The target is a pyridoxamine 5'-phosphate oxidase family protein from Actinomycetes: MTNEGNGPEPLARDECLRLMATVPVGRVVYTDRALPAIQPVNFVLDDGRDVIIRTERGSALAAALRGAIVAFQADDIDTVLATGWSVTVVGPATHVTCPAEIARLDRLPLRPWAPGRREHYVRIAARYVSGRRVTAPGPQGRPSTRDRATAAGHSCCPEDTNVPR

The starting design is a minibinder of 75 residues: GAYIASAEMISEDEMVVTVRNEDGSESVYELYADEDDNIFMEPLEGSIELSVEMKIVVYERASARFQEERRRARQ

The site combines a positively charged region with a small helical patch. From the binder's third strand and the loop after it, Glu30 pairs with target Arg57 and Arg118, Tyr32 lies against target Arg57 and His120, and Asp34, Glu35 and Asp36 pair with target Arg66. On the fourth strand, Phe40 covers target His95, Thr97 and His120, while Glu42 reaches target Arg118 and His120. The binder's helix sets Val52, Lys55, Ile56 and Tyr59 against the target's loop residue Thr97 and its helical residues Pro99, Ala100 and Ala103.

All structures and outcomes described here are predictions from a model, untested by experiment. Each mutant is made by swapping binder residues in the parent, the best design so far, and is judged against that parent.

The first mutant changes Tyr32 to Trp and Glu42 to Asp, and is predicted to improve binding. Trp32 gives up the tyrosine's hydrogen bond to target His120 but still rests against that histidine and Arg57. The shorter Asp42 loses the salt bridge to target Arg118, keeps its hydrogen bond to His120 and now also packs against it. A broad indole suits the flat faces of arginine and histidine, so better packing may outweigh the lost polar contacts, though either swap could be responsible. Both are carried forward.

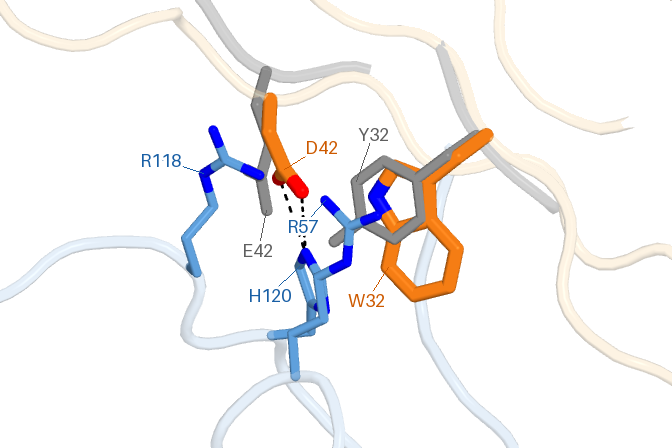
Tyr32 to Trp and Glu42 to Asp, with old side chains in gray, new ones in orange, and target Arg57, Arg118 and His120 in blue. These views use one predicted model apiece and draw its polar contacts as dashes; the text follows the consensus of the predictions, so the two can differ.

Swapping Glu30 to Ala and Tyr59 to Phe is strongly disfavored by the calculation. Alanine has no charge to pair with target Arg57 and Arg118, and only grazes the latter. Phe59 stays against target Pro99 but, lacking a hydroxyl, loses the hydrogen bond to Thr97, along with the packing there. Binder Ile56 also slips off Pro99, which it touches in the parent. The damage thus spans both sheet and helix.

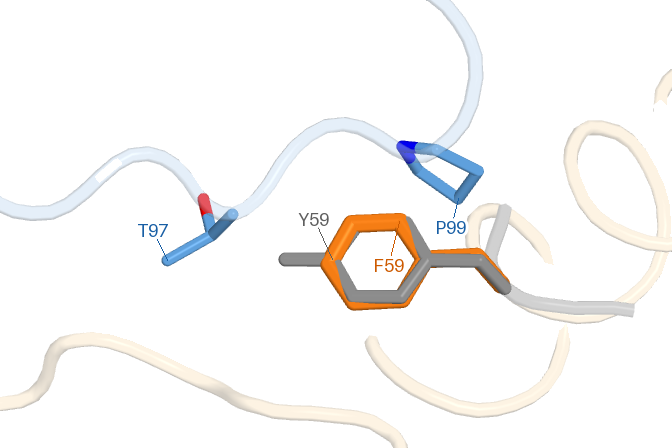
Tyr59 to Phe, beside target Thr97 and Pro99.

The next mutant takes Asp42 to His and Gly46 to Tyr, and is predicted to impair binding severely. The model cannot place it reliably, so only the old contacts offer clues. A bulkier histidine may fail to reproduce the aspartate's hydrogen bond to target His120. Gly46 sits in a loop without lasting contact with the target, and any cost there might involve the binder's own backbone.

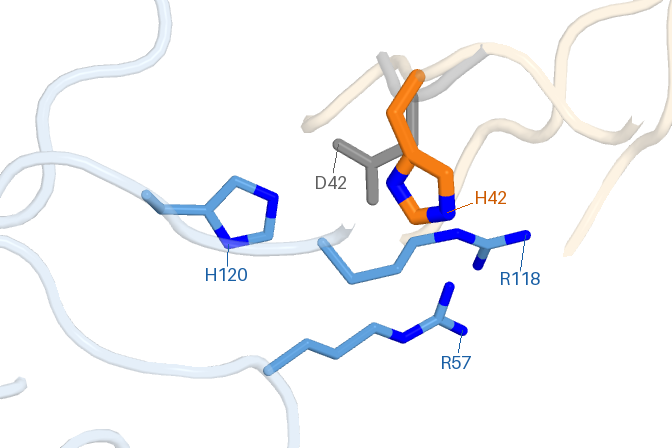
Asp42 to His, with the mutant laid onto the parent's pose near target Arg57, Arg118 and His120.

Pro43 to Trp with Ile56 to Leu is also heavily disfavored by the calculation. On the fourth strand, the proline only brushes target Arg118, whereas the tryptophan finds a contact with target Pro115. In the helix, however, Leu56 merely skims target Cys98 and Pro99, where isoleucine fits against Pro99 and Ala100. Leucine and isoleucine are the same size, so the looser fit suggests that branching matters here.

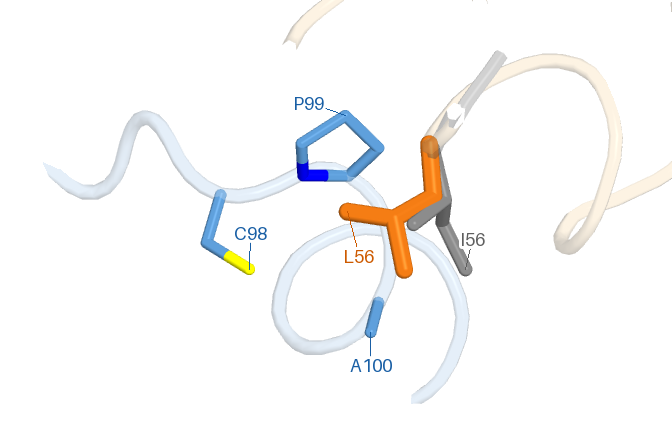
Ile56 to Leu, beside target Cys98, Pro99 and Ala100.

Changing Ile39 to Asn and Leu44 to Trp is predicted to impair binding greatly. In the parent, Ile39 on the fourth strand and Leu44 in the following loop make only glancing contact with target Thr97 and Arg118, respectively. The mutant has no dependable placement, and these slight contacts do not explain why. The swaps may disturb the binder's own packing.

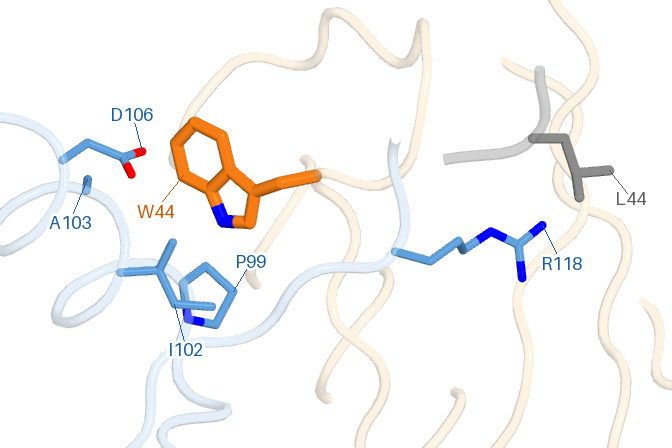
Leu44 to Trp, with the mutant superimposed on the parent's pose near target Pro99, Ile102, Ala103, Asp106 and Arg118.

The calculation strongly disfavors Glu30 to Phe combined with Tyr59 to Phe. No trustworthy arrangement of the complex emerges, but the chemistry removed is clear: the carboxylate that pairs with target Arg57 and Arg118, and the hydroxyl that bonds to target Thr97. Although aromatic rings can stack on arginine, a ring at position 30 does not rescue a binder carrying Phe59.

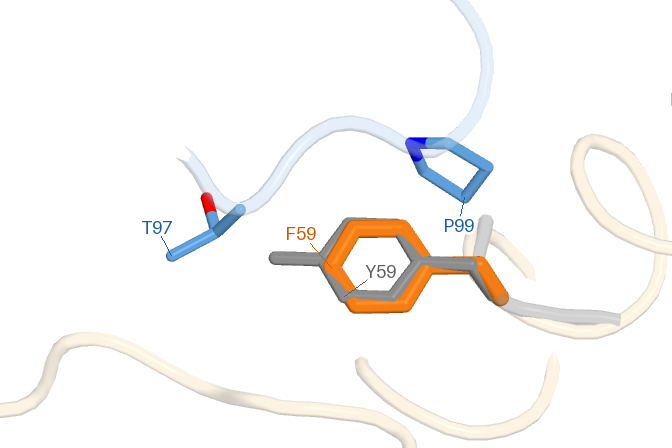
Tyr59 to Phe, shown with target Thr97 and Pro99.

For Ile39 to Tyr and Val52 to Ile, the prediction is a large impairment of binding. Locally, little changes, since position 39 still grazes target Thr97 and position 52 still meets target Ala103. The losses appear elsewhere, as binder Asp36 stops packing against target Arg66 and binder Ile56 against target Pro99. The larger side chains may shift how the binder sits, loosening contacts some distance away.

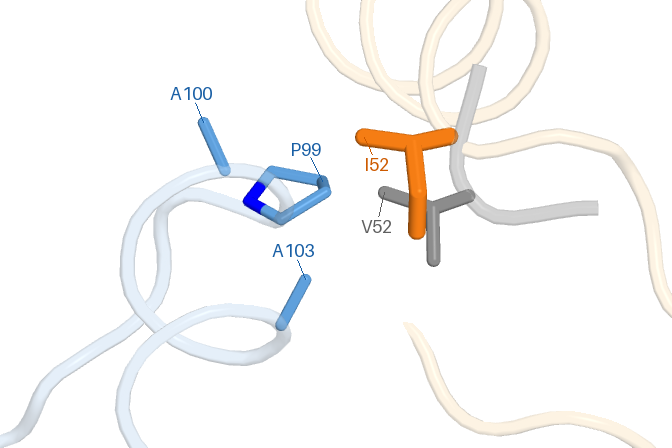
Val52 to Ile, beside target Pro99, Ala100 and Ala103.

A mutant carrying Phe40 to Ile and Glu45 to Asp is sharply disfavored by the calculation. The binder adopts a different pose, with Ile40 against target Arg127 and away from the surface of His95, Thr97 and His120 that phenylalanine covers. Loop position 45 has no persistent target contact with either acid. The flat ring at position 40 therefore probably helps to hold the original orientation.

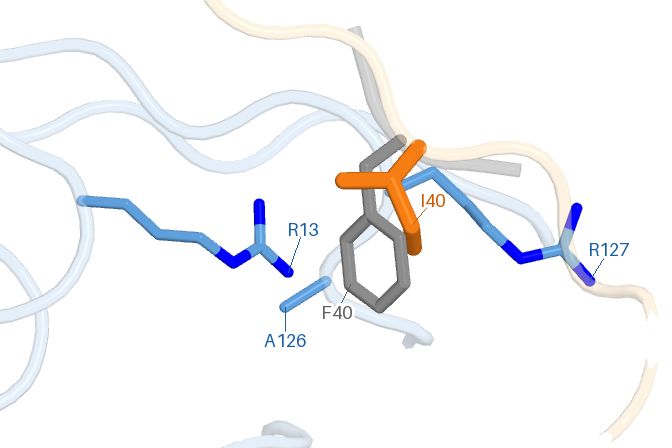
Phe40 to Ile, with the parent laid onto the new pose near target Arg13, Ala126 and Arg127.

Phe40 to Glu, together with Pro43 to Gln, is predicted to impair binding severely. This time the model settles on no reliable pose. Glutamate would put a charge, which is costly to shield from water, where the ring lies over target His95, Thr97 and His120. Replacing the proline also releases a backbone constraint and may add to the effect.

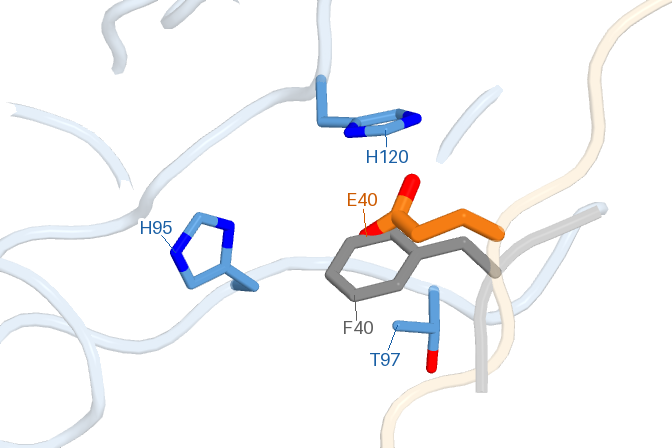
Phe40 to Glu, with the mutant placed in the parent's pose beside target His95, Thr97 and His120.

Pairing Glu45 to Asp with Tyr59 to Phe is strongly disfavored by the calculation. Position 45 again makes no lasting contact, while Phe59 again keeps target Pro99 and loses Thr97. Binder Asp42 also ceases to pack against target Arg118. Because Glu30 is intact and the loop swap is conservative, this mutant points more directly to the tyrosine hydroxyl, although it does not isolate it.

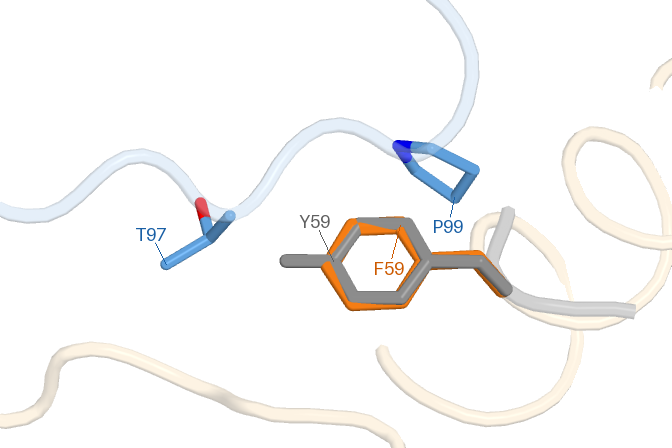
Tyr59 to Phe, next to target Thr97 and Pro99.

Changing Glu35 to Lys and Asp36 to Gly is predicted to improve binding. Both loop acids form salt bridges with target Arg66 in the parent, and their replacements scarcely reach it, so the contacts alone do not explain the gain. Exposed salt bridges often contribute little, because water solvates the separate charges well. The swaps may relieve repulsion among neighboring acids, or glycine may let the loop turn more easily. This mutant becomes the parent. In it, Glu30 pairs with target Arg57 alone, Asp34 packs against target Arg66, and Asp42 engages target His120.

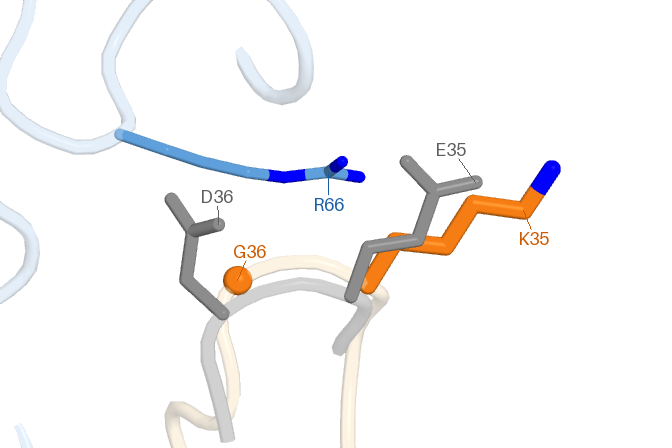
Glu35 to Lys and Asp36 to Gly, beside target Arg66.

On this parent, the calculation heavily disfavors Glu30 to His with Asp34 to Asn. The mutant cannot be positioned with confidence. Both swaps remove negative charge from the third strand, opposite target Arg57 and Arg66, respectively. With the loop acids already gone, this edge of the binder may no longer complement the target's arginines.

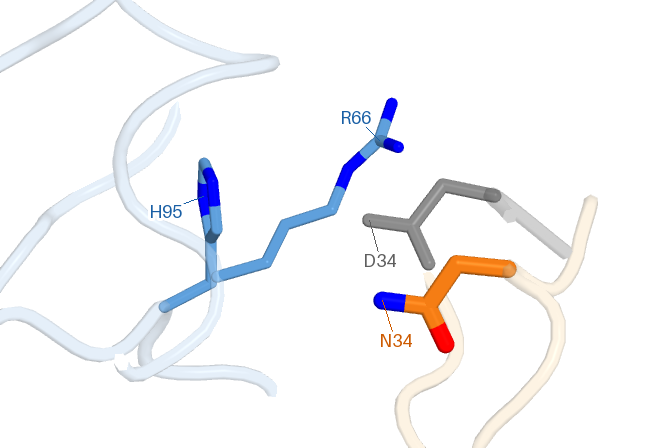
Asp34 to Asn, with the mutant laid onto the parent's pose near target Arg66 and His95.

Glu22 to Asp and Gly36 to Asp together are predicted to impair binding. Loop position 22 has no stable target contact before or after. The restored Asp36 packs against target Arg66 without forming a salt bridge, and binder Lys35 now presses against the same arginine. Bringing those positive charges together is a plausible cost, as is losing the flexibility of glycine.

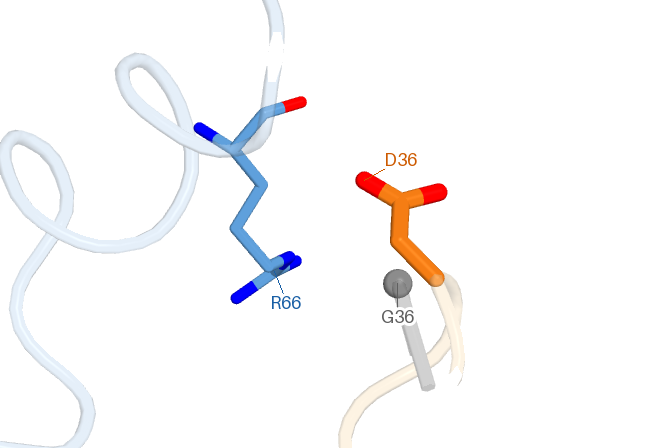
Gly36 to Asp, beside target Arg66.

Returning Gly36 to Asp and Asp42 to Glu is strongly disfavored by the calculation. Asp36 regains its salt bridge with target Arg66. Glu42 pairs with target Arg118 and keeps the hydrogen bond to His120, but no longer packs against that histidine. Added salt bridges evidently do not guarantee a better prediction. A close fit at His120 and an unstrained loop may matter more.

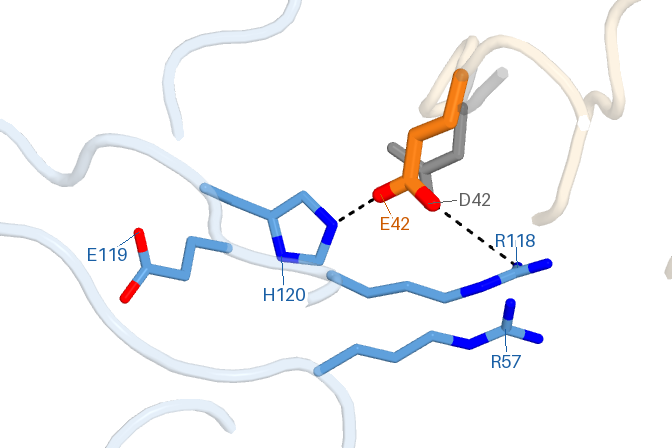
Asp42 to Glu, among target Arg57, Arg118, Glu119 and His120.

The combination of Glu30 to Arg and Lys55 to Gln is predicted to impair binding greatly. No convincing pose is found. Arginine at position 30 would face target Arg57, turning an attraction into a repulsion, while glutamine replaces the long lysine chain that lies against target Pro99. Charge reversal seems the likelier cause, in keeping with the other mutants that lose Glu30, though each includes a second swap.

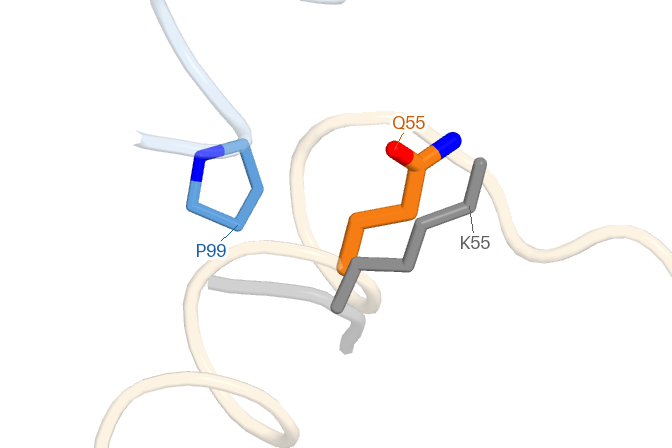
Lys55 to Gln, with the mutant superimposed on the parent's pose beside target Pro99.

Swapping Trp32 to Tyr and Lys55 to Ala is predicted to leave binding about the same. The pose changes, however, with Tyr32 hydrogen bonding to target Arg13 and Ala55 resting on target Tyr128. Since this is a different interface, the result does not show that tryptophan and lysine are dispensable at the original one. The parent is retained.

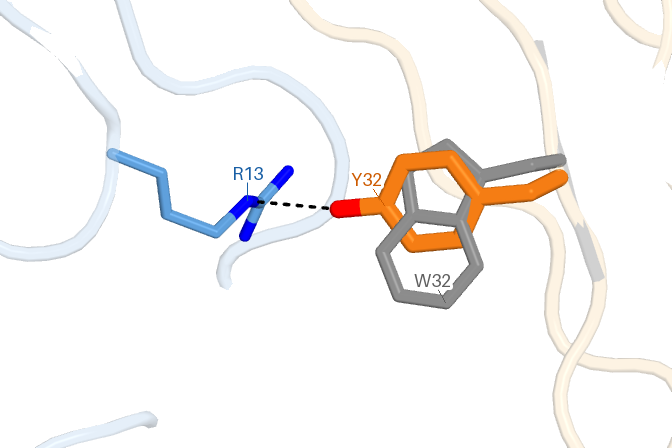
Trp32 to Tyr, with the parent laid onto the new pose beside target Arg13.

Trp32 to Tyr with Gly36 to Asp is disfavored by the calculation. The smaller ring keeps its contact with target Arg57 but loses His120, while Asp36 packs and pairs with target Arg66. Reduced coverage of the histidine may contribute. So may the loss of glycine, since every mutant that restores Asp36 fares worse, whether or not the salt bridge returns.

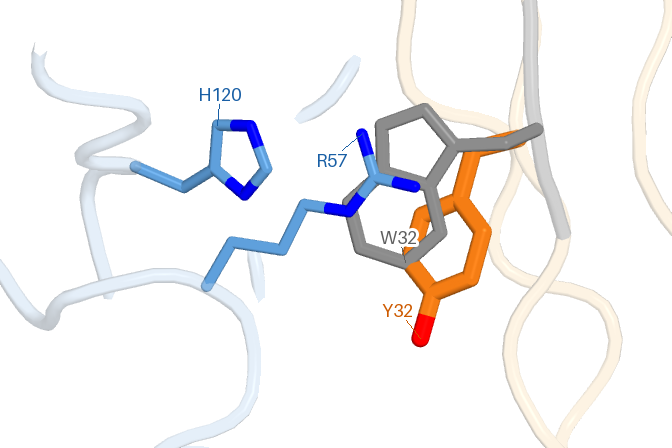
Trp32 to Tyr, beside target Arg57 and His120.

The best design overall carries Tyr32 to Trp, Glu35 to Lys, Asp36 to Gly and Glu42 to Asp. The calculation favors it greatly over the starting design and models its interface with confidence.

Its sequence is: GAYIASAEMISEDEMVVTVRNEDGSESVYELWADKGDNIFMDPLEGSIELSVEMKIVVYERASARFQEERRRARQ

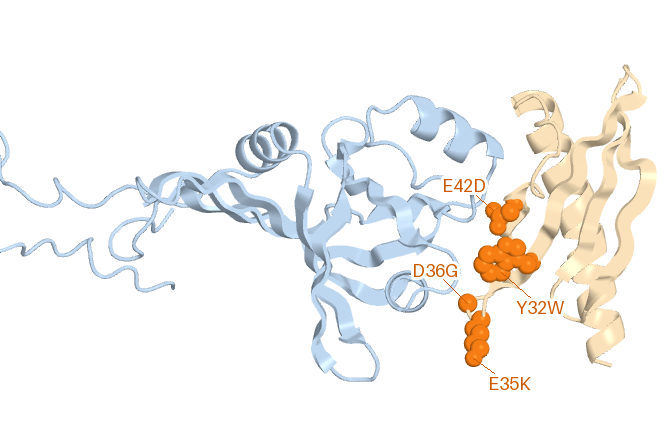
The final complex, with the target in pale blue, the binder in pale orange, and side chains that differ from the start as orange spheres.

Against this target, the predictions favor a binder whose sheet fits closely around target His120 and Arg57. That means a broad aromatic residue, Trp32, spanning both; a flat ring, Phe40, over target His95, Thr97 and His120; and a short acid, Asp42, hydrogen bonded to His120. The acids Glu30 and Asp34 face target Arg57 and Arg66. On the binder's helix, the favored pattern is Tyr59 with its hydroxyl on target Thr97, the aliphatic stem of Lys55 on Pro99, and the beta-branched Ile56 and Val52 against Pro99, Ala100 and Ala103.

The predictions disfavor mutants that strip the strand acids, remove the ring at position 40 or the hydroxyl at 59, or reshape the helix's branched side chains. They also discourage adding an acid for every available arginine, preferring Lys35 and Gly36 in the loop beside target Arg66. Because the swaps come in pairs, each preference for a single position remains an inference.